Biochemist: The target is the molybdopterin synthase sulfur carrier subunit from Scleractinia: MEHVNNDSSEQVEVTVLFFAKSRELSEQRSAEIFIGKQLTGKDLISNIINNFPSLSGIQDSLVIAVNQNYIERDSLINFRGGEEVAVIPPISGG

The starting nanobody is: QVQLVETGGGLVQPGGSLRLSCTASGFTFSLRLMTWYRQAPGKQRELVAVILGSGNYTNYTDSVRGRFTISRDNTKNMVYLQMNSLKPEDTAVYYCNVDDDDSWGQGTQVTVSS

The two are predicted to dock like this:
């Protein structure tokens, strides 16, 4: 019996919050985006950069928190919708 | 609305220490990211340190890393900045902030001079 993982077609809405340099680059305090229900931290960052390309210059140094909890890039995250995703930029030239 | 009160500044000699405090009200403190900024005369306000609402992540600007420590006490709605090994270039008005909001307190002056 074969399991087919079809998560790329199922999306939920989350709120992305921008701070300091990430707010300057995105030119907004927050935005809503649609993402897959199960992502790694790396995939989440990639989704954010795809939605906000102006952040590409800090992609390798930014930090992500989901509902105020730090997320490692290799962590797997299950989203229900309505989460807050904080994009914390590097401090002082990253 | 959001109210932020910074205290603990003062005049100190190079190599000295100060502990800044920020009392916060008007929001659910434990759910919000808190920051310290500083602004030296003639310069733009710069980010110094950040702490997540949970307290499980902190970060610092390079010039203060290893010398300053941000912490919080969610039971008292307080955020702190312990500043050690102070240098003249740390002279500034220090401000706390919540979620990088537009609401600012008066700040607290730190002056490092012999």
């Amino acid at each position: 019996m074969e399991h087919v993982n079809n998560d790329s077609s199922e999306q939920v809405e989350v709120t992305v919050l921008f701070f300091a340099k990430s707010r300057e680059l995105s030119e907004q305090r927050s935005a809503e985006i649609f993402i897959g229900k199960q992502l790694t931290g790396k995939d989440l960052i990639s989704n954010i950069i795809n939605n906000f390309p102006s952040l590409s210059g800090i992609q390798d140094s930014l930090v992500i928190a989901v509902n105020q909890n730090y997320i490692e890039r290799d962590s797997l995250i299950n989203f229900r919708g309505g989460e807050e995703v904080a994009v914390i930029p590097p401090i002082s030239g990253g | 609305q959001v109210q932020l009160v910074e205290t603990g500044g003062g005049l100190v000699q190079p190599g000295g220490s100060l502990r800044l405090s920020c009392t916060a009200s008007g929001f659910t403190f434990s759910l919000r990211l808190m920051t310290w900024y500083r602004q030296a005369p003639g310069k733009q306000r710069e980010l110094v340190a950040v702490i997540l609402g949970s307290g499980n992540y902190t970060n610092y600007t390079d010039s203060v890393r290893g010398r300053f420590t941000i912490s919080r006490d969610n039971t008292k709605n307080m955020v702190y900045l312990q500043m050690n090994s102070l240098k003249p270039e740390d002279t500034a008005v220090y401000y706390c902030n919540v979620d990088d909001d537009d609401s600012w307190g008066q700040g607290t002056q730190v002056t490092v001079s012999s």

Structural biologist: All structures and outcomes here are computed predictions, untested by experiment.

Biochemist: Numbering each chain sequentially, what do the binder swaps Gly53→Thr and Asp101→Glu do?

Structural biologist: Predicted affinity falls. Gly53's backbone in CDR2 originally hydrogen-bonds to target Gln68, while Asp101 in CDR3 only grazes target Arg29. The candidate cannot be placed reliably. Threonine may distort a turn that needs glycine, though neither swap is isolated.

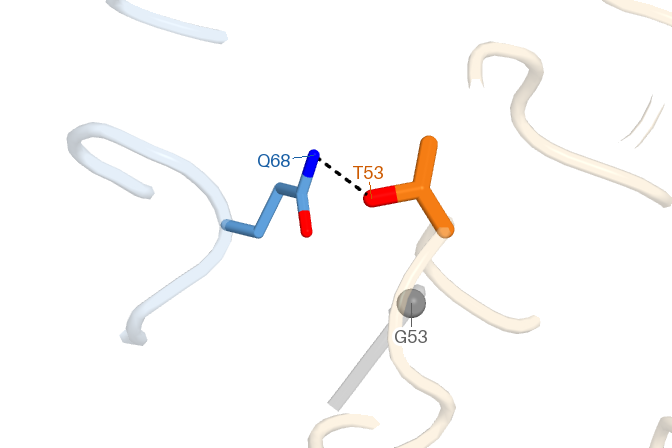
Gly53→Thr near target Gln68, with the old side chain gray, the new one orange and target residues blue. These views use one predicted model apiece and draw its polar contacts as dashes; the text follows the consensus of the predictions, so the two can differ.

Biochemist: What about Leu52→Tyr and Asn56→Gln in CDR2?

Structural biologist: Predicted affinity is about level, so the incumbent stays. Tyrosine keeps leucine's contacts with target Ala65, Gln68 and Ile88, but trades Asn69 and Tyr70 for Ala86. Position 56 loses its faint contacts, and binder residues 33 and 53 lose backbone hydrogen bonds to Gln68. New packing against target Leu17 and Ala20 may compensate.

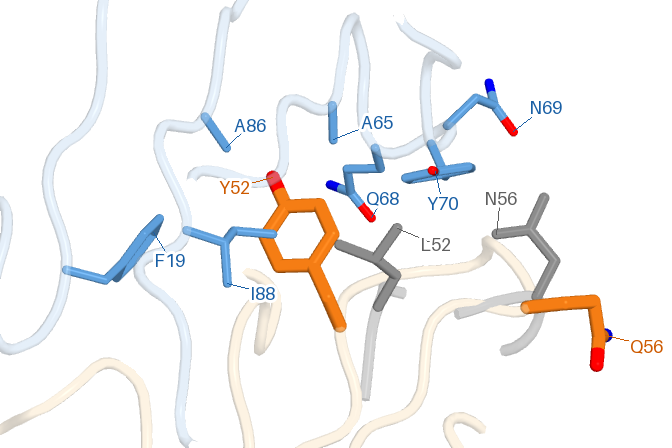
Leu52→Tyr and Asn56→Gln with target Ala65, Gln68, Tyr70, Ala86 and Ile88.

Biochemist: And Val50→Asp with Tyr57→Leu?

Structural biologist: This pair is predicted to diminish binding greatly. In the incumbent's CDR2, Val50 rests against target Ile91, and Tyr57 against target Val63 and Tyr70. The new arrangement is uncertain, but a charge beside isoleucine and a lost aromatic ring could both be costly.

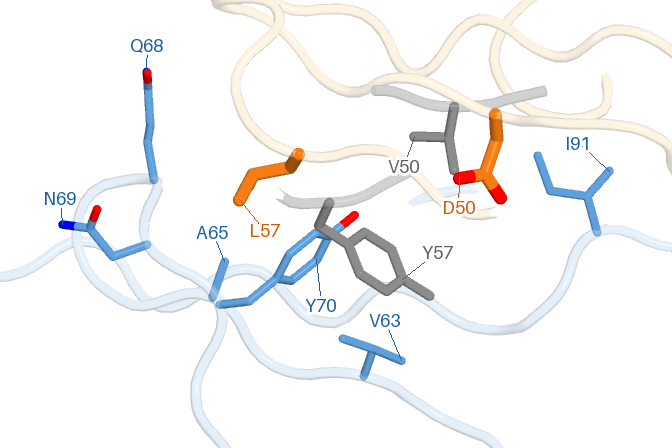
Val50→Asp and Tyr57→Leu near target Val63, Tyr70 and Ile91.

Biochemist: How do Leu31→His and Leu33→Gln fare in CDR1?

Structural biologist: Predicted affinity hardly moves, and neither is kept. Position 31 still just brushes target Gln68. Gln33 retains the backbone hydrogen bond to Gln68 and contact with target Phe19, but loses Ile88, so a neutral polar residue seems tolerable.

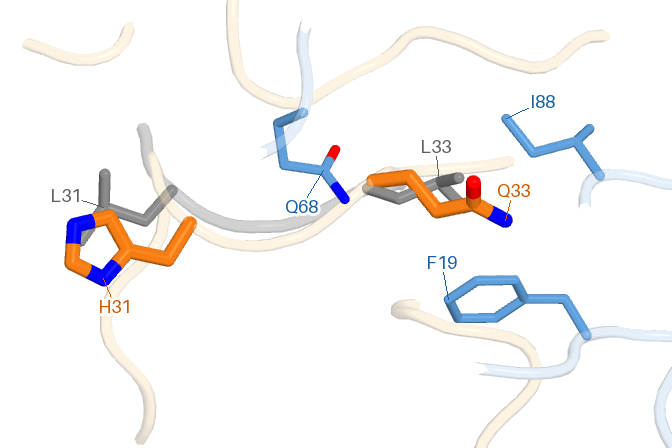
Leu31→His and Leu33→Gln beside target Phe19, Gln68 and Ile88.

Biochemist: What happens with Arg32→Ser and Tyr57→Gly?

Structural biologist: Predicted affinity decreases, and no dependable pose emerges. Arg32 only skims target Gln68 and Glu84, so the likelier cause is removing the ring that covers target Val63 and Tyr70.

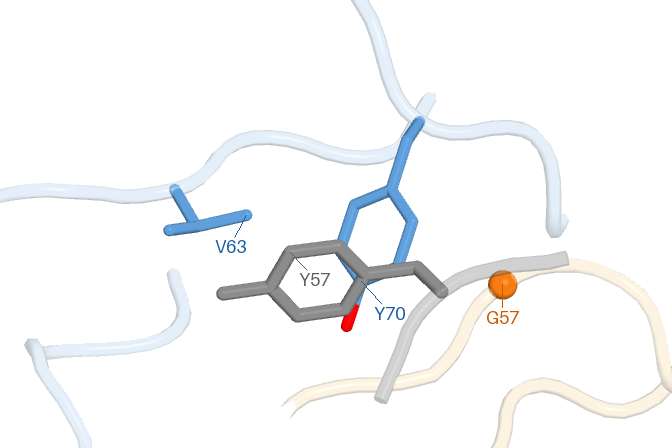
Tyr57→Gly opposite target Val63 and Tyr70.

Biochemist: And Leu52→Ser with Asp100→Val?

Structural biologist: Predicted affinity is far lower. Leu52 normally nestles among target Ala65, Tyr70 and Ile88, while Asp100 forms a salt bridge with target Arg23 and a hydrogen bond to Ala20's backbone. The new contacts are unresolved, but serine offers less hydrophobic surface and valine has no charge, so either could hurt.

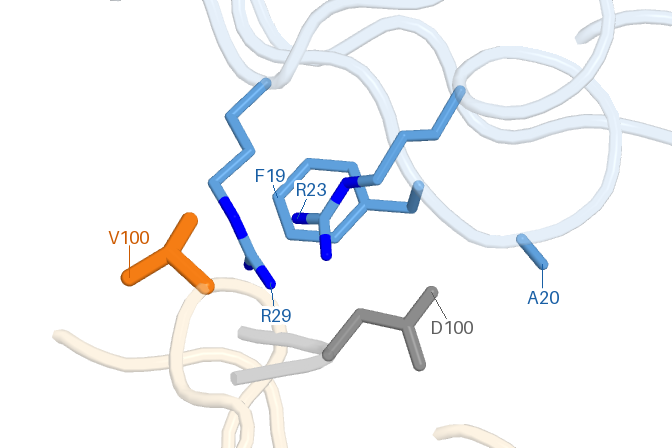
Asp100→Val, overlaid on the earlier pose, with target Phe19, Ala20, Arg23 and Arg29.

Biochemist: What of Asp101→Trp and Asp102→Glu in CDR3?

Structural biologist: The candidate roughly matches the incumbent's predicted affinity and is set aside. Glutamate preserves the negative charge and the salt bridge to target Arg29. Position 101 goes from grazing Arg29 to lying against target Arg23, with no evident benefit.

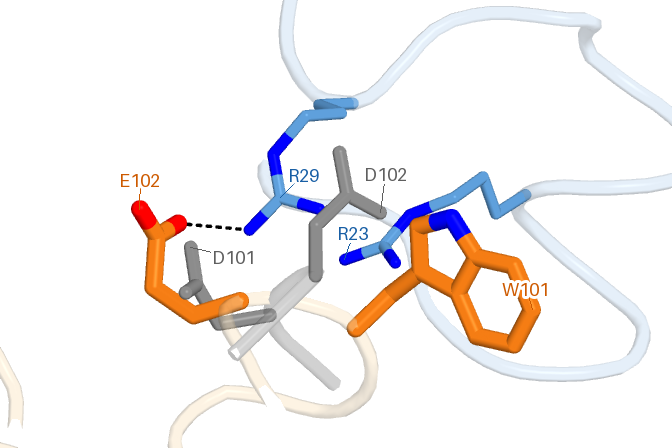
Asp101→Trp and Asp102→Glu by target Arg23 and Arg29.

Biochemist: How about Arg32→Pro with Tyr57→Leu?

Structural biologist: Predicted affinity is lower, with the placement in doubt. Leucine may not replace tyrosine's broad contact with target Val63 and Tyr70. Arg32 has little contact to lose, but proline could reshape CDR1.

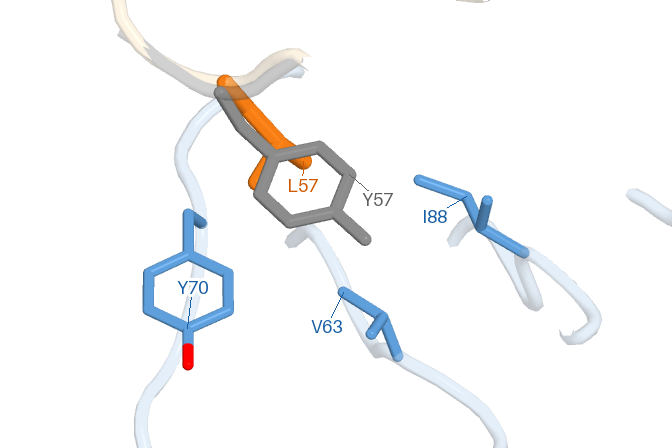
Tyr57→Leu, superimposed on the earlier pose, with target Val63, Tyr70 and Ile88.

Biochemist: And Gly53→Arg with Tyr57→His?

Structural biologist: Predicted affinity falls steeply. Without a trustworthy pose, I can only infer that arginine disturbs the backbone hydrogen bond to target Gln68, or that histidine's smaller, more polar ring suits target Val63 and Tyr70 poorly.

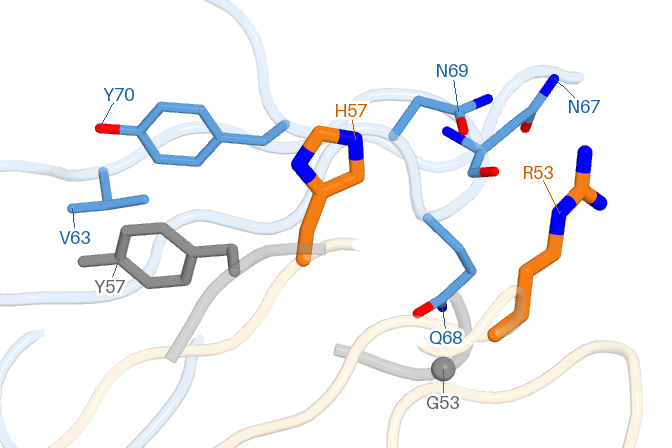
Gly53→Arg and Tyr57→His near target Val63, Gln68 and Tyr70.

Biochemist: What do Leu31→Ser and Asn56→Asp give?

Structural biologist: Predicted affinity rises, making this candidate the incumbent. Where Asn56 merely brushes the target, Asp56 sits against Tyr70 and hydrogen-bonds to its backbone, a role that suits a carboxylate. Binder Thr61 also gains a hydrogen bond to target Gly93's backbone. Ser31 stays marginal beside target Gln68, so Asp56 is the likelier contributor, though it is not tested alone.

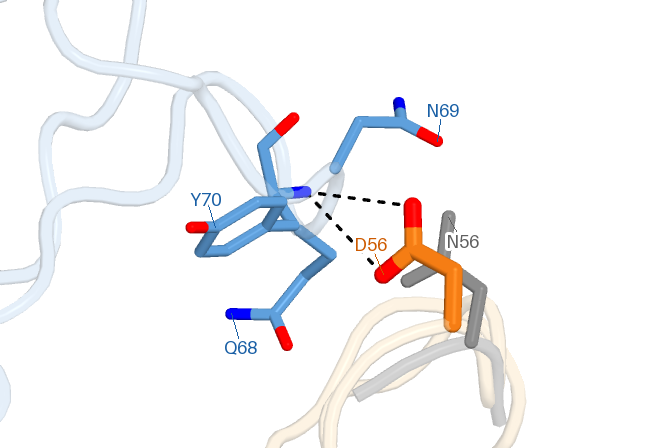
Asn56→Asp alongside target Gln68, Asn69 and Tyr70.

Biochemist: From there, what about Leu33→Ile and Asp99→Trp?

Structural biologist: Predicted affinity increases greatly, and both swaps carry forward. Asp99 contacts target Phe19 and hydrogen-bonds through its backbone to Arg23. Tryptophan gives up that bond but spreads across target Phe19, Ala20, Ile88 and Pro89, a nonpolar patch that plausibly suits its large ring. Ile33 keeps Phe19 and Ile88 but loses the backbone bond to target Gln68. The two contributions cannot be separated.

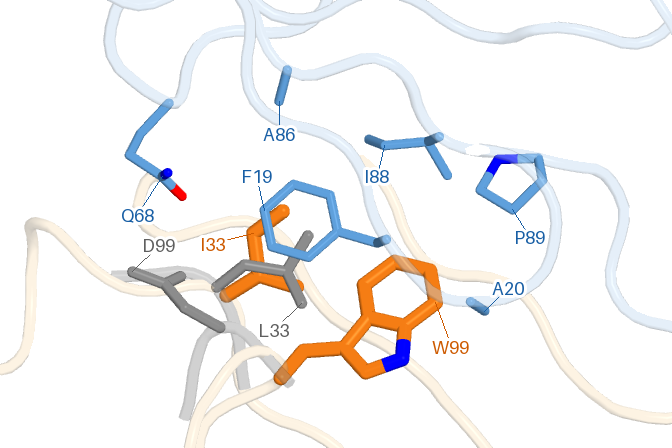
Leu33→Ile and Asp99→Trp with target Phe19, Ala20, Ile88 and Pro89.

Biochemist: And Asp56→Thr with Tyr57→Arg?

Structural biologist: Predicted affinity is much lower. Both original residues contact target Tyr70, and their replacements cannot be located with confidence. Threonine may forfeit the hydrogen bond to its backbone, while arginine would bring charge toward nonpolar target Val63.

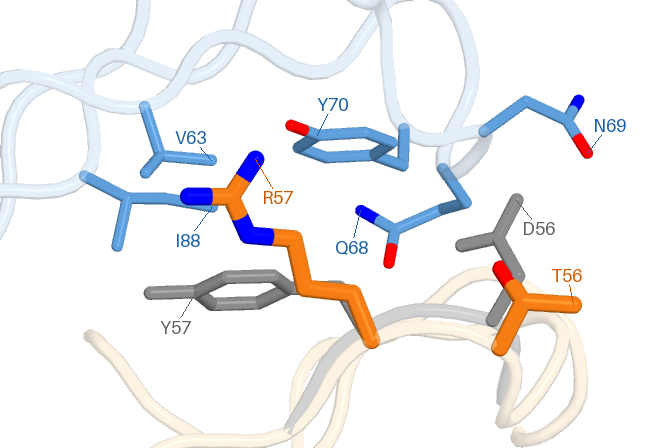
Asp56→Thr and Tyr57→Arg, overlaid on the earlier pose, near target Val63, Asn69 and Tyr70.

Biochemist: How do Arg32→His and Asp101→Ser compare?

Structural biologist: They are predicted to boost binding and join the incumbent. The contacts do not explain why: position 32 still only skims target Gln68, and position 101 has no stable contact before or after.

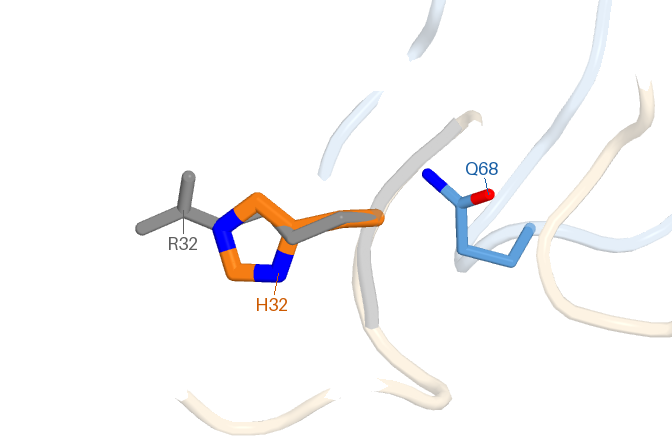
Arg32→His near target Gln68.

Biochemist: What follows from Val50→Tyr and Gly53→Thr?

Structural biologist: Predicted affinity decreases sharply, leaving no reliable pose. Tyrosine may be too bulky where valine meets target Ile91, and replacing glycine may again upset the backbone bond to target Gln68.

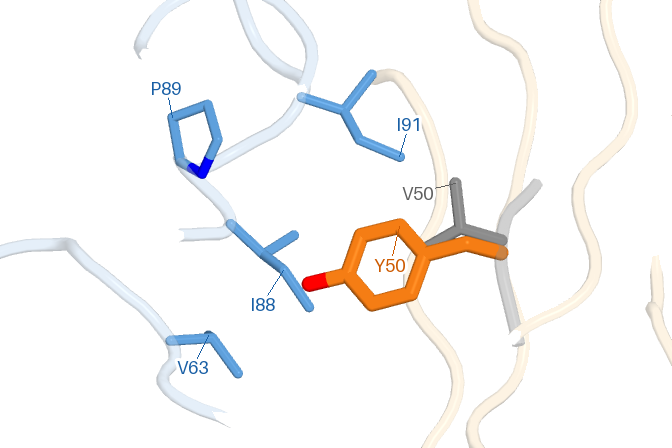
Val50→Tyr among target Val63, Ile88, Pro89 and Ile91.

Biochemist: And Ser30→Tyr with Ile33→Arg?

Structural biologist: There is a large fall in predicted affinity. Ser30 scarcely reaches target Gln68, whereas Ile33 lies against target Phe19 and Ile88. The new geometry is uncertain, but I suspect that patch accommodates a long, charged side chain poorly.

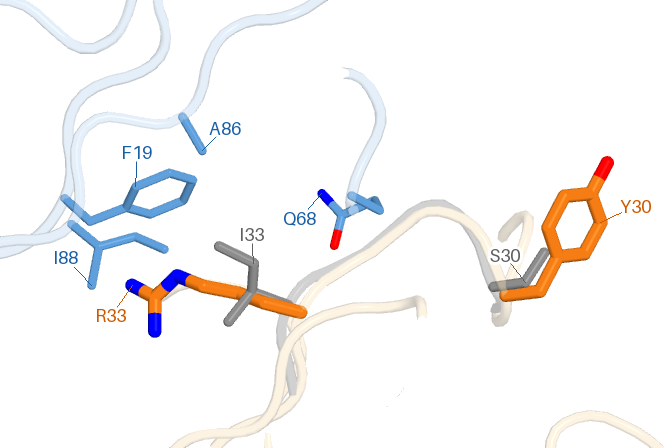
Ser30→Tyr and Ile33→Arg, placed on the earlier pose, with target Phe19, Gln68 and Ile88.

Biochemist: What about Ser54→Val and Asp56→Ser?

Structural biologist: Predicted affinity is far lower. Ser54 hydrogen-bonds to target Gln68's backbone and contacts Asn69, while valine, lacking a hydroxyl, only grazes them. Ser56 loses aspartate's hold on target Asn69 and Tyr70. Binder Trp99 also loses target Pro89, suggesting that these polar anchors help seat the wider interface.

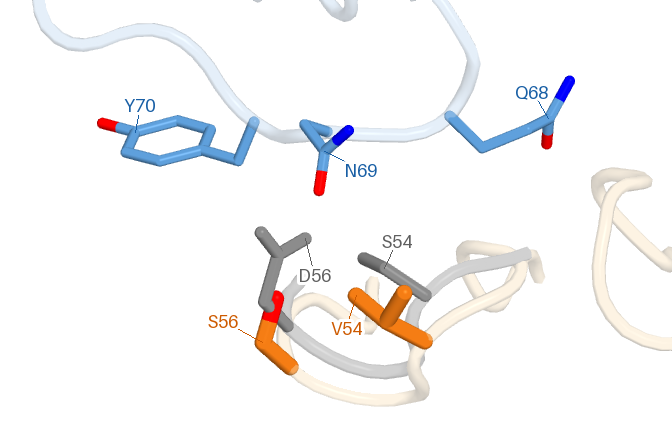
Ser54→Val and Asp56→Ser beside target Gln68, Asn69 and Tyr70.

Biochemist: Which design comes out best overall?

Structural biologist: The one carrying Leu31→Ser, Arg32→His, Leu33→Ile, Asn56→Asp, Asp99→Trp and Asp101→Ser, whose predicted affinity is far higher than the start's, with a confidently modelled interface: QVQLVETGGGLVQPGGSLRLSCTASGFTFSSHIMTWYRQAPGKQRELVAVILGSGDYTNYTDSVRGRFTISRDNTKNMVYLQMNSLKPEDTAVYYCNVWDSDSWGQGTQVTVSS

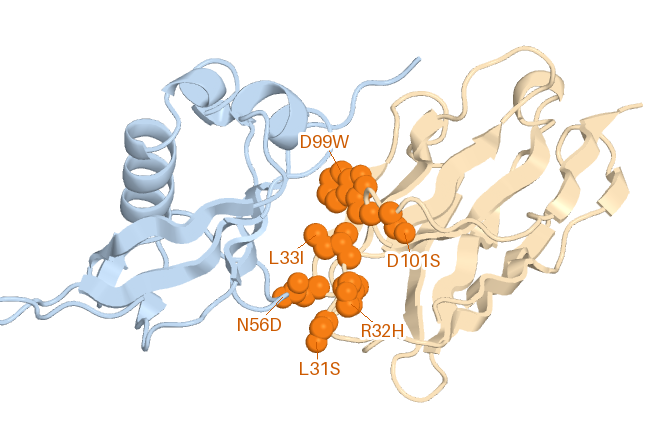
The final complex, with the target pale blue, the binder pale orange and side chains that differ from the start as orange spheres.

Biochemist: So what does this target want from a binder?

Structural biologist: The predictions favor hydrophobic cover: Trp99 and Ile33 over target Phe19 and Ile88, Leu47 and Val50 against target Ile91, and Leu52 and Tyr57 around target Tyr70. They also favor polar anchors, with Gly53 and Ser54 bonding to target Gln68, Asp56 to Tyr70's backbone, and acidic Asp100 pairing with target Arg23.

Because the swaps come in pairs, rules for single positions are inferences. Still, every candidate replacing binder Gly53 or Tyr57 has lower predicted affinity. The predictions also argue against charge or bulk at binder position 50, arginine at 33, and stripping the hydrogen bonds from 54 and 56.